# Mutating a minibinder against a Kribbella DUF3168 protein

The binder covers the face of a β-sheet on its target, a DUF3168 domain-containing protein from Kribbella. Exposed hydrophobic side chains occupy the middle of this surface, and positively charged ones lie around its edges.

Target sequence: MITTRKSIADALSTVPGIKGYAKKPKVTKAGDAWPLINELTRGPALVFQTTWRIAVTIGSDEGSAIDKFDTLIPEVTQALQEVVYVDSARPIAVPTEAGDLYGVELIARSE

Starting binder, 65 residues: SRLEEIVEEFVEEGHITLEALERVFREFGREATARELRRILRRARRDGDEEKVIMVRAMLDVLAQ

In silico complex, binder last:
């Protein structure tokens, strides 16, 4: 199977409370998640390796969002394992017109 | 243009192979492809389309080799 932004979105959507999108939605709500292409590098066997930045929003209250990282990161990583290899995760804030949404950003790679 | 449509398909999928890229180069010619990719790159930078910039730079890097 070839990993695409749609396959990442579908995998993200399997996690309770998360709605995966192929691209960042225009109006972003808590629980929305989406990939961005971060880098393309030459891989073995005549393919490119894609590095992805995968945003997963949790909520508008920073403390409540942080409390969920230890549970959410393993769940999202497990959900993504058939489509990408997750290398790392870090906290993020996504600005919206209604204020910041807090969450995690996973760095992941696919072939 | 046809080449820009192909670039957009690569970005939409987030996947490209060297074989797919070499087919593009053969279809359009390496020099013509490079010229058009540079035009696409300038537009993508102007528009803030970071994913397209990443894709086009990868394609241009292959042509430079």
């Amino acid at each position: 199977m070839i990993t695409t932004r749609k396959s990442i979105a579908d995998a993200l959507s399997t996690v309770p409370g998360i709605k995966g999108y192929a691209k960042k939605p225009k109006v972003t709500k808590a629980g929305d998640a989406w990939p961005l292409i971060n880098e393309l590098t030459r891989g073995p066997a005549l393919v490119f390796q894609t590095t992805w930045r995968i945003a997963v929003t949790i909520g508008s209250d920073e403390g409540s969002a942080i409390d969920k990282f230890d549970t959410l990161i393993p769940e999202v990583t497990q959900a993504l394992q058939e489509v990408v290899y997750v290398d790392s995760a870090r906290p993020i804030a996504v600005p919206t017109e209604a204020g910041d949404l807090y969450g995690v950003e996973l760095i992941a790679r696919s072939e | 243009s046809r080449l820009e449509e192909i670039v957009e398909e690569f970005v939409e999928e987030g996947h490209i192979t060297l074989e797919a890229l070499e087919r593009v180069f053969r279809e359009f010619g390496r020099e013509a492809t490079a010229r058009e990719l540079r035009r696409i790159l300038r537009r993508a930078r102007r528009d803030g389309d970071e994913e397209k910039v990443i894709m086009v730079r990868a394609m241009l890097d292959v042509l430079a080799q």

The binder's first helix and the following loop and strand lie against the target's Ile2, Arg5, Lys23, Phe48 and Thr50. Its second helix meets Leu46 and Phe48, while its fourth runs along the strand bearing Leu36 to Arg42.

All structures and binding effects here are computed, and none has been measured. Each variant adds one mutation to the reference, the best design so far.

## L18A

Binder Leu18, in the second helix, rests against target Leu46. For the L18A variant, we would expect binding on par with the reference's. Alanine still reaches Leu46, and binder Val62 now touches it too, so a long side chain appears dispensable here. The reference is unchanged.

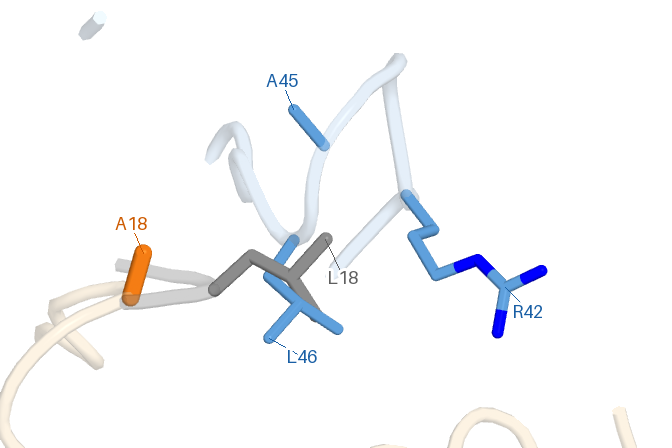
L18A beside target Arg42, Ala45 and Leu46, with the old side chain gray, the new one orange and target residues blue. In every panel, a dashed line is a polar contact in that particular model; the text follows the consensus of the predictions, so the two can differ.

## Q65D

Gln65, the binder's C-terminal residue, hydrogen-bonds to target Arg42. The Q65D variant, set against the reference, is predicted to be a stronger binder. Aspartate forms a salt bridge with the same arginine, probably adding charge attraction to a pairing already well placed. This variant becomes the reference.

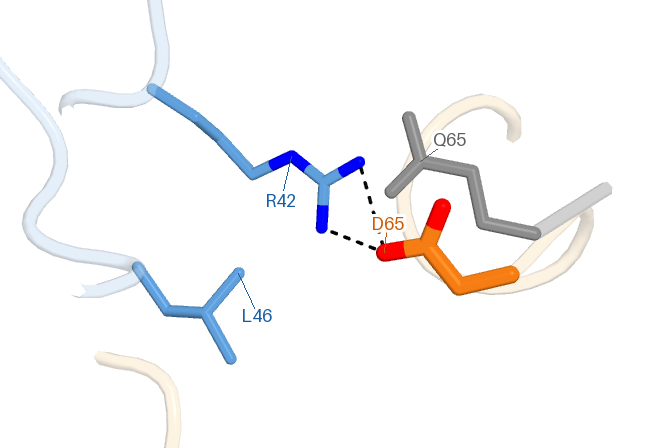
Q65D with target Arg42 and Leu46.

## M55Y

Met55, in the binder's fourth helix, lies against target Leu40. Bearing M55Y, the binder is predicted to hold the target less strongly. Tyrosine touches Ile37 as well as Leu40, but backbone hydrogen bonds from binder Glu12 to target Arg5 and from binder Gly14 to target Thr50 disappear. The rigid ring may displace the neighboring loop, so methionine stays.

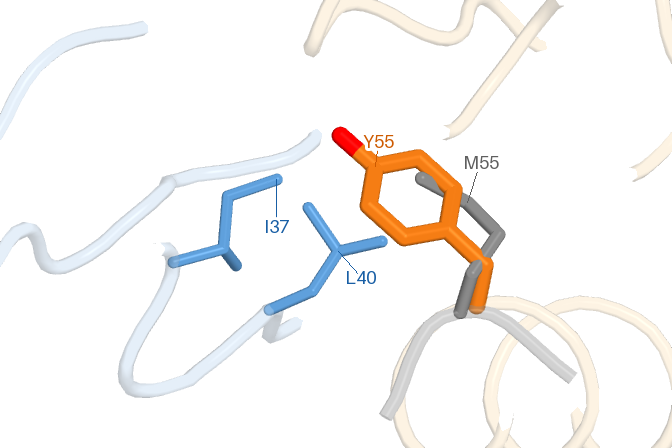
M55Y with target Ile37 and Leu40.

## E12D

Glu12, in the binder's first helix, forms a salt bridge with target Lys23 and a backbone hydrogen bond to Arg5. Predicted binding by the E12D variant surpasses that of the reference. Aspartate makes the same contacts, which leaves the gain unexplained, although a shorter side chain may lose less freedom on pairing. The reference now carries Q65D and E12D.

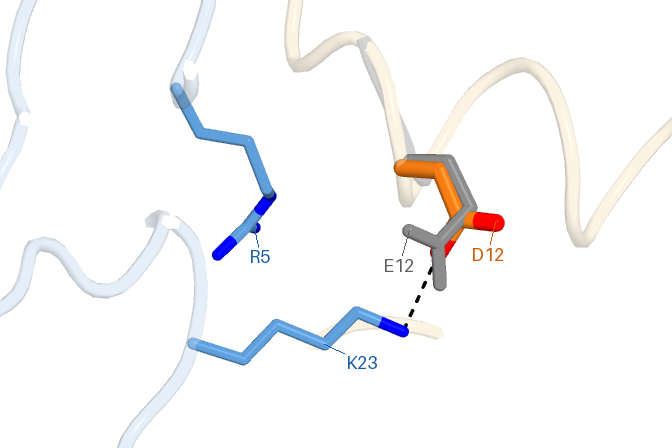
E12D with target Arg5 and Lys23.

## E51M

Glu51, in the binder's fourth helix, forms a salt bridge with target Arg5, touches Leu36 and Ile37, and hydrogen-bonds to the Ile37 backbone. It seems from the modelling that the E51M variant binds less strongly than the reference. Methionine touches these same residues but supplies neither polar interaction, and binder Asp12 loses its backbone bond to Arg5. Nonpolar contact apparently cannot replace the carboxylate.

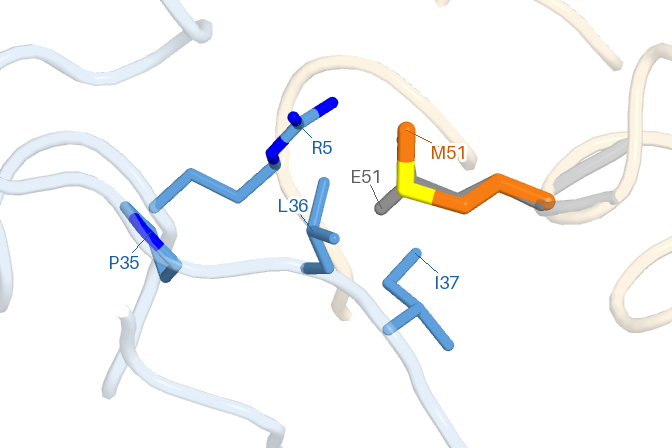
E51M with target Arg5, Pro35, Leu36 and Ile37.

## E13S

Glu13 ends the binder's first helix, its backbone hydrogen-bonded to that of target Arg5. If E13S is introduced, the target is expected to find the binder a looser partner. The backbone bond survives, while target Phe48 loses binder Leu21 and gains Ala58. These contacts offer no clear cause, though serine favors helices less than glutamate and removes a negative charge near Arg5.

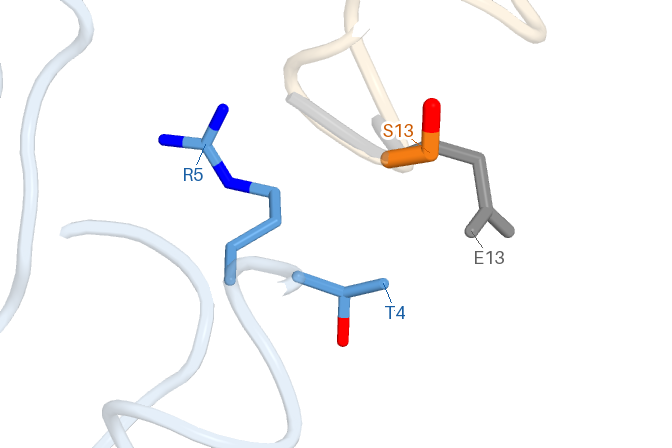
E13S with target Thr4 and Arg5.

## H15F

His15, in the binder's short strand, leans on target Ile2. For the H15F variant, we would expect weaker binding than the reference's. Phenylalanine keeps Ile2 and adds Thr4, and binder Asp61 gains a backbone hydrogen bond to target Arg42. The added contacts do not explain the decline; histidine's polarity may simply suit this threonine-rich edge better.

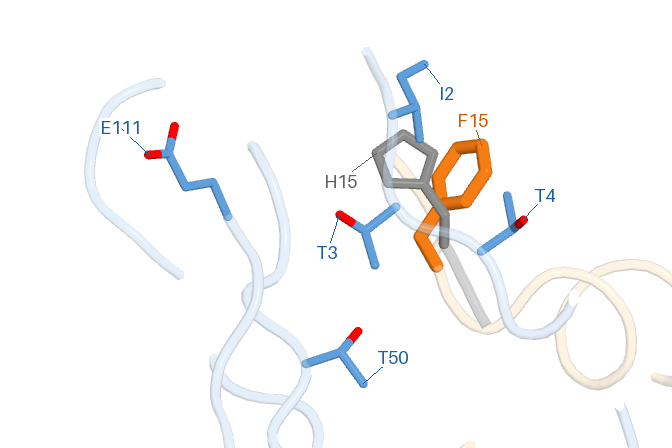
H15F with target Ile2, Thr3, Thr4, Thr50 and Glu111.

## T17M

Thr17, in the same binder strand, only grazes target Leu46 and Phe48. The T17M variant, set against the reference, is a weaker binder in the prediction. Methionine finds no lasting contact, binder Asp12 loses its backbone bond to target Arg5, and binder Leu21 leaves Phe48. Threonine may help position this segment of the binder.

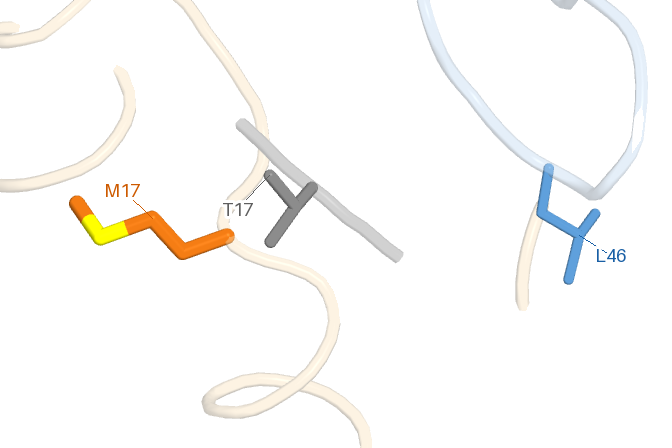
T17M with target Leu46.

## G14R

Gly14, in the loop after the binder's first helix, makes a backbone hydrogen bond to target Thr50. Bearing G14R, the binder is predicted to bind far less strongly. No reliable bound arrangement emerges. Glycine fits tight spaces and adopts backbone angles that other residues resist, and arginine plausibly sacrifices one or both advantages.

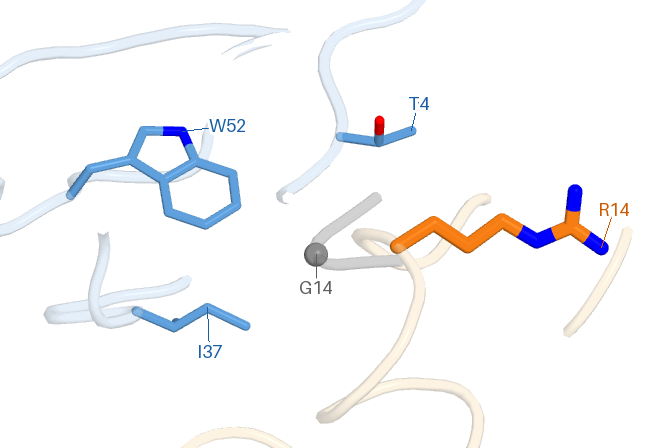
G14R with target Thr4, Ile37 and Trp52.

## V62I

Val62, late in the binder's fourth helix, contacts target Phe48. Computed binding by the V62I variant trails that of the reference. Isoleucine keeps Phe48, but the surrounding contacts shift: binder Ala58 replaces Leu21 against that ring, and binder Ile16 replaces Ile54 against target Leu40. Even one extra carbon may crowd this cluster.

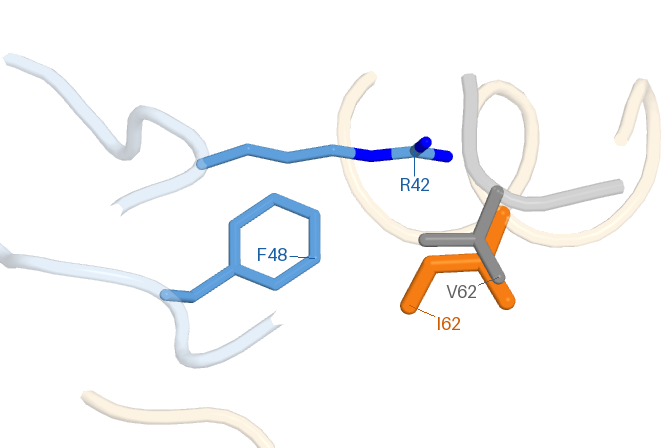
V62I with target Arg42 and Phe48.

## E50D

Glu50, in the binder's fourth helix, forms a salt bridge with target Arg53. The E50D variant seems, by computation, to bind about as strongly as the reference. The shorter aspartate has no persistent target contact, suggesting that this bridge contributes little, as is common for solvent-exposed ion pairs. The reference keeps glutamate.

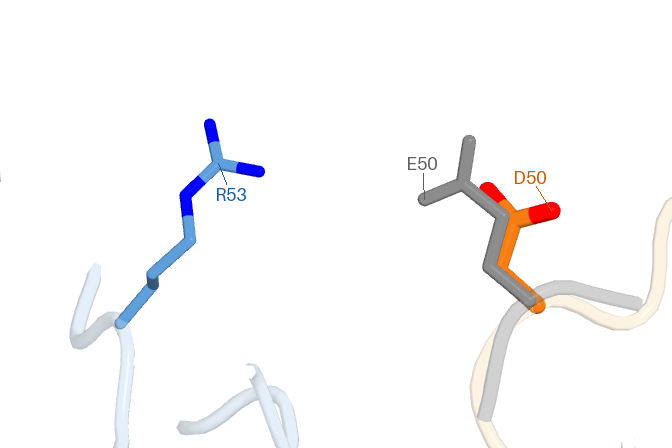
E50D with target Arg53.

## E51K

This mutation reverses the charge of binder Glu51, the partner of target Arg5 and the Ile37 backbone. With E51K engineered in, the target is expected to find the binder a far looser partner. The complex cannot be modelled with confidence. Lysine would probably repel Arg5, and it cannot accept a hydrogen bond as the carboxylate does.

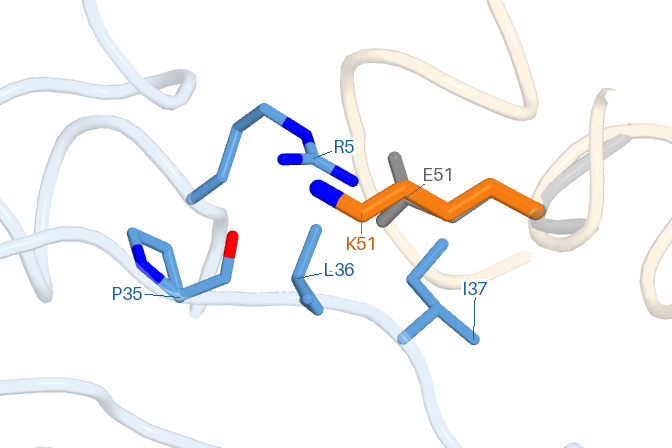
E51K laid onto the reference's pose, with target Arg5, Pro35, Leu36 and Ile37.

## M55W

Tryptophan replaces binder Met55, the flexible side chain against target Leu40. For the M55W variant, we would expect much weaker binding than the reference's. The ring reaches Ile37 and Leu40, but binder Gly14 loses its bond to target Thr50, Glu51 its packing against Ile37, and Ile54 its contact with Asn38. As with tyrosine, aromatic bulk seems to disturb the neighbors, and the larger ring costs more.

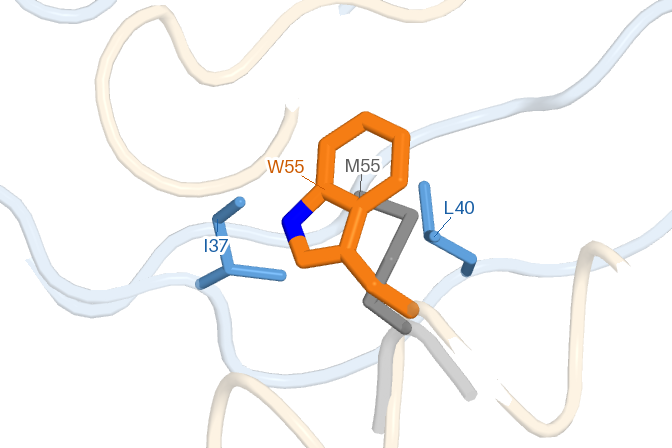
M55W with target Ile37 and Leu40.

## E51Y

Tyrosine replaces binder Glu51 beside target Arg5, Leu36 and Ile37. The E51Y variant, set against the reference, is predicted to be a much weaker binder. It yields no dependable model of the complex. Methionine, lysine and tyrosine all lack the negative charge that this site appears to need, and tyrosine may also be too bulky.

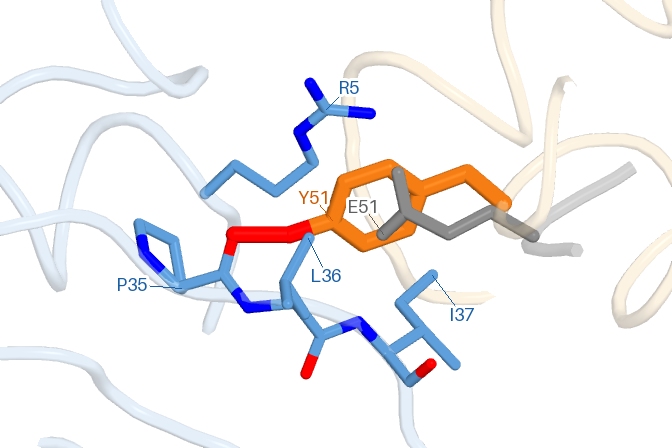
E51Y with target Arg5, Pro35, Leu36 and Ile37.

## A58E

Ala58, midway along the binder's fourth helix, touches target Leu40. Bearing A58E, the binder is expected to bind far less strongly. Its placement on the target becomes uncertain. A likely reason is that the carboxylate would be stripped of water beside hydrophobic Leu40 and Phe48, a cost that nearby Arg42 apparently does not repay.

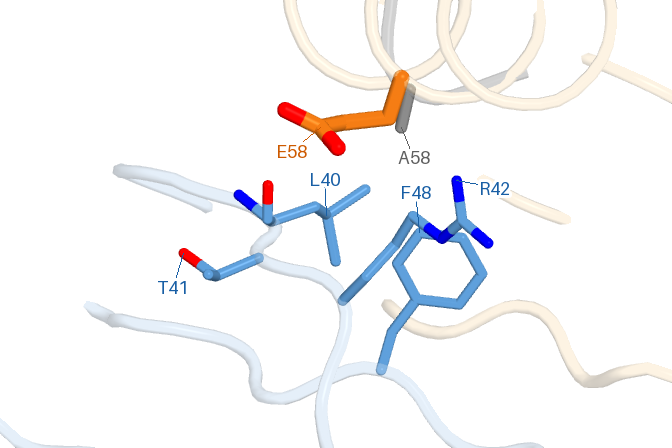
A58E laid onto the reference's pose, with target Leu40, Thr41, Arg42 and Phe48.

## G14L

Leucine replaces binder Gly14, whose backbone bonds to target Thr50. Modelled binding by the G14L variant falls far behind that of the reference. Leucine contacts Ile37, Thr50 and Trp52, but the Thr50 hydrogen bond is lost, as is the backbone pairing of binder Glu13 with target Arg5. Since charged and nonpolar replacements both fare badly, space or backbone shape is the likely constraint.

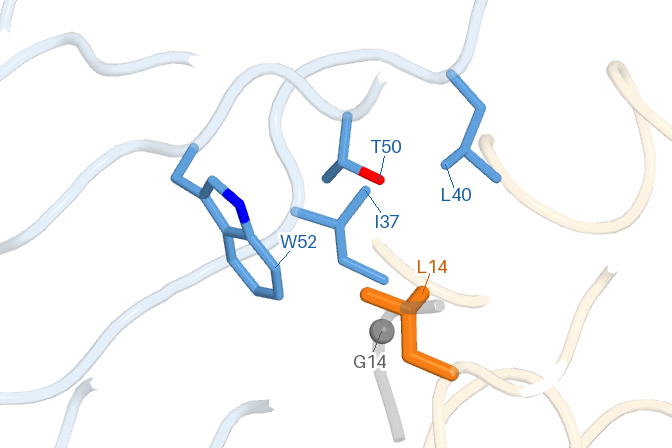
G14L with target Ile37, Leu40, Thr50 and Trp52.

## T17I

Isoleucine keeps the β-branching of binder Thr17, which brushes target Leu46 and Phe48, but removes its hydroxyl. The prediction suggests that the T17I variant binds less strongly than the reference. Isoleucine makes no stable contact, binder Asp12 and Glu13 lose their backbone bonds to target Arg5, and binder Leu21 leaves Phe48. The resemblance to T17M suggests that threonine's hydroxyl or small size supports the local structure.

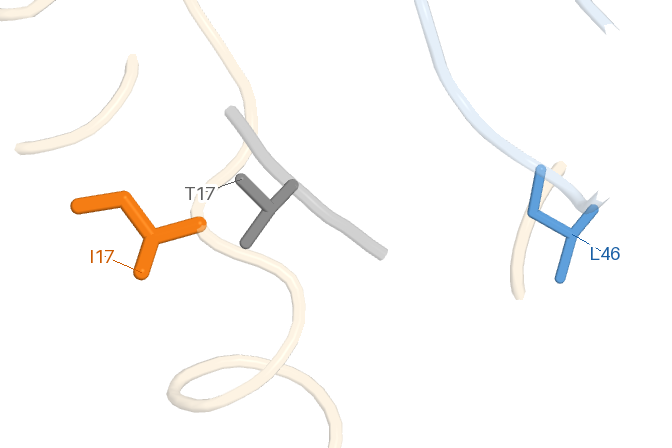
T17I with target Leu46.

## A58F

Phenylalanine replaces binder Ala58, whose methyl group meets target Leu40. If A58F is introduced, the target is predicted to find the binder a far tighter partner. The ring lies against Leu40, Thr41, Arg42 and Phe48. Binder Ile54 gives up Leu40, Glu13 gains target Thr4, and the backbone hydrogen bonds persist. Phenylalanine probably fills a hollow that alanine leaves open, with nonpolar surface that glutamate cannot offer. This variant becomes the reference.

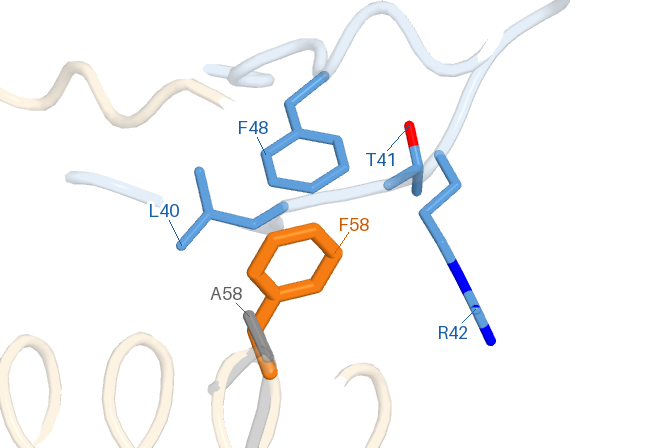
A58F with target Leu40, Thr41, Arg42 and Phe48.

## The resulting design

The best design combines E12D, A58F and Q65D. It is predicted to bind far better than the starting binder, and its interface is modelled with confidence.

Final sequence: SRLEEIVEEFVDEGHITLEALERVFREFGREATARELRRILRRARRDGDEEKVIMVRFMLDVLAD

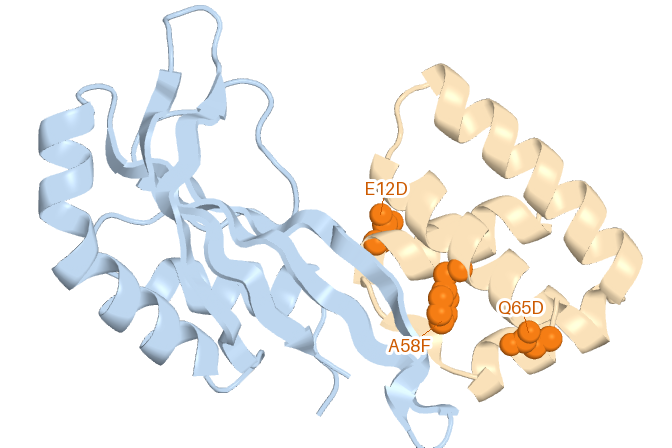
The final complex, with the target pale blue, the binder pale orange and the mutated side chains as orange spheres.

## What this target wants from a binder

The predictions favor a hydrophobic center over target Leu40 and Phe48, with phenylalanine at binder position 58, flexible methionine at 55 and compact valine at 62. Binder Ile16, Leu21 and Ile54 complete the packing, although they remain untested.

Around this center, they favor acidic binder residues facing the target's positive charges: Glu51 for Arg5, Asp12 for Lys23 and Asp65 for Arg42. They also favor preserving the backbone bonds to target Arg5 and Thr50, with glycine at binder position 14 and Glu13, His15 and Thr17 around it. Binder positions 18 and 50 tolerate the shorter side chains tried.

The changes to avoid, on these predictions, are a bulky residue at 14, an aromatic ring at 55, a negative charge at 58 and loss of the carboxylate at 51. Added bulk appears useful only where there is room for it without disturbing the hydrogen bonds nearby.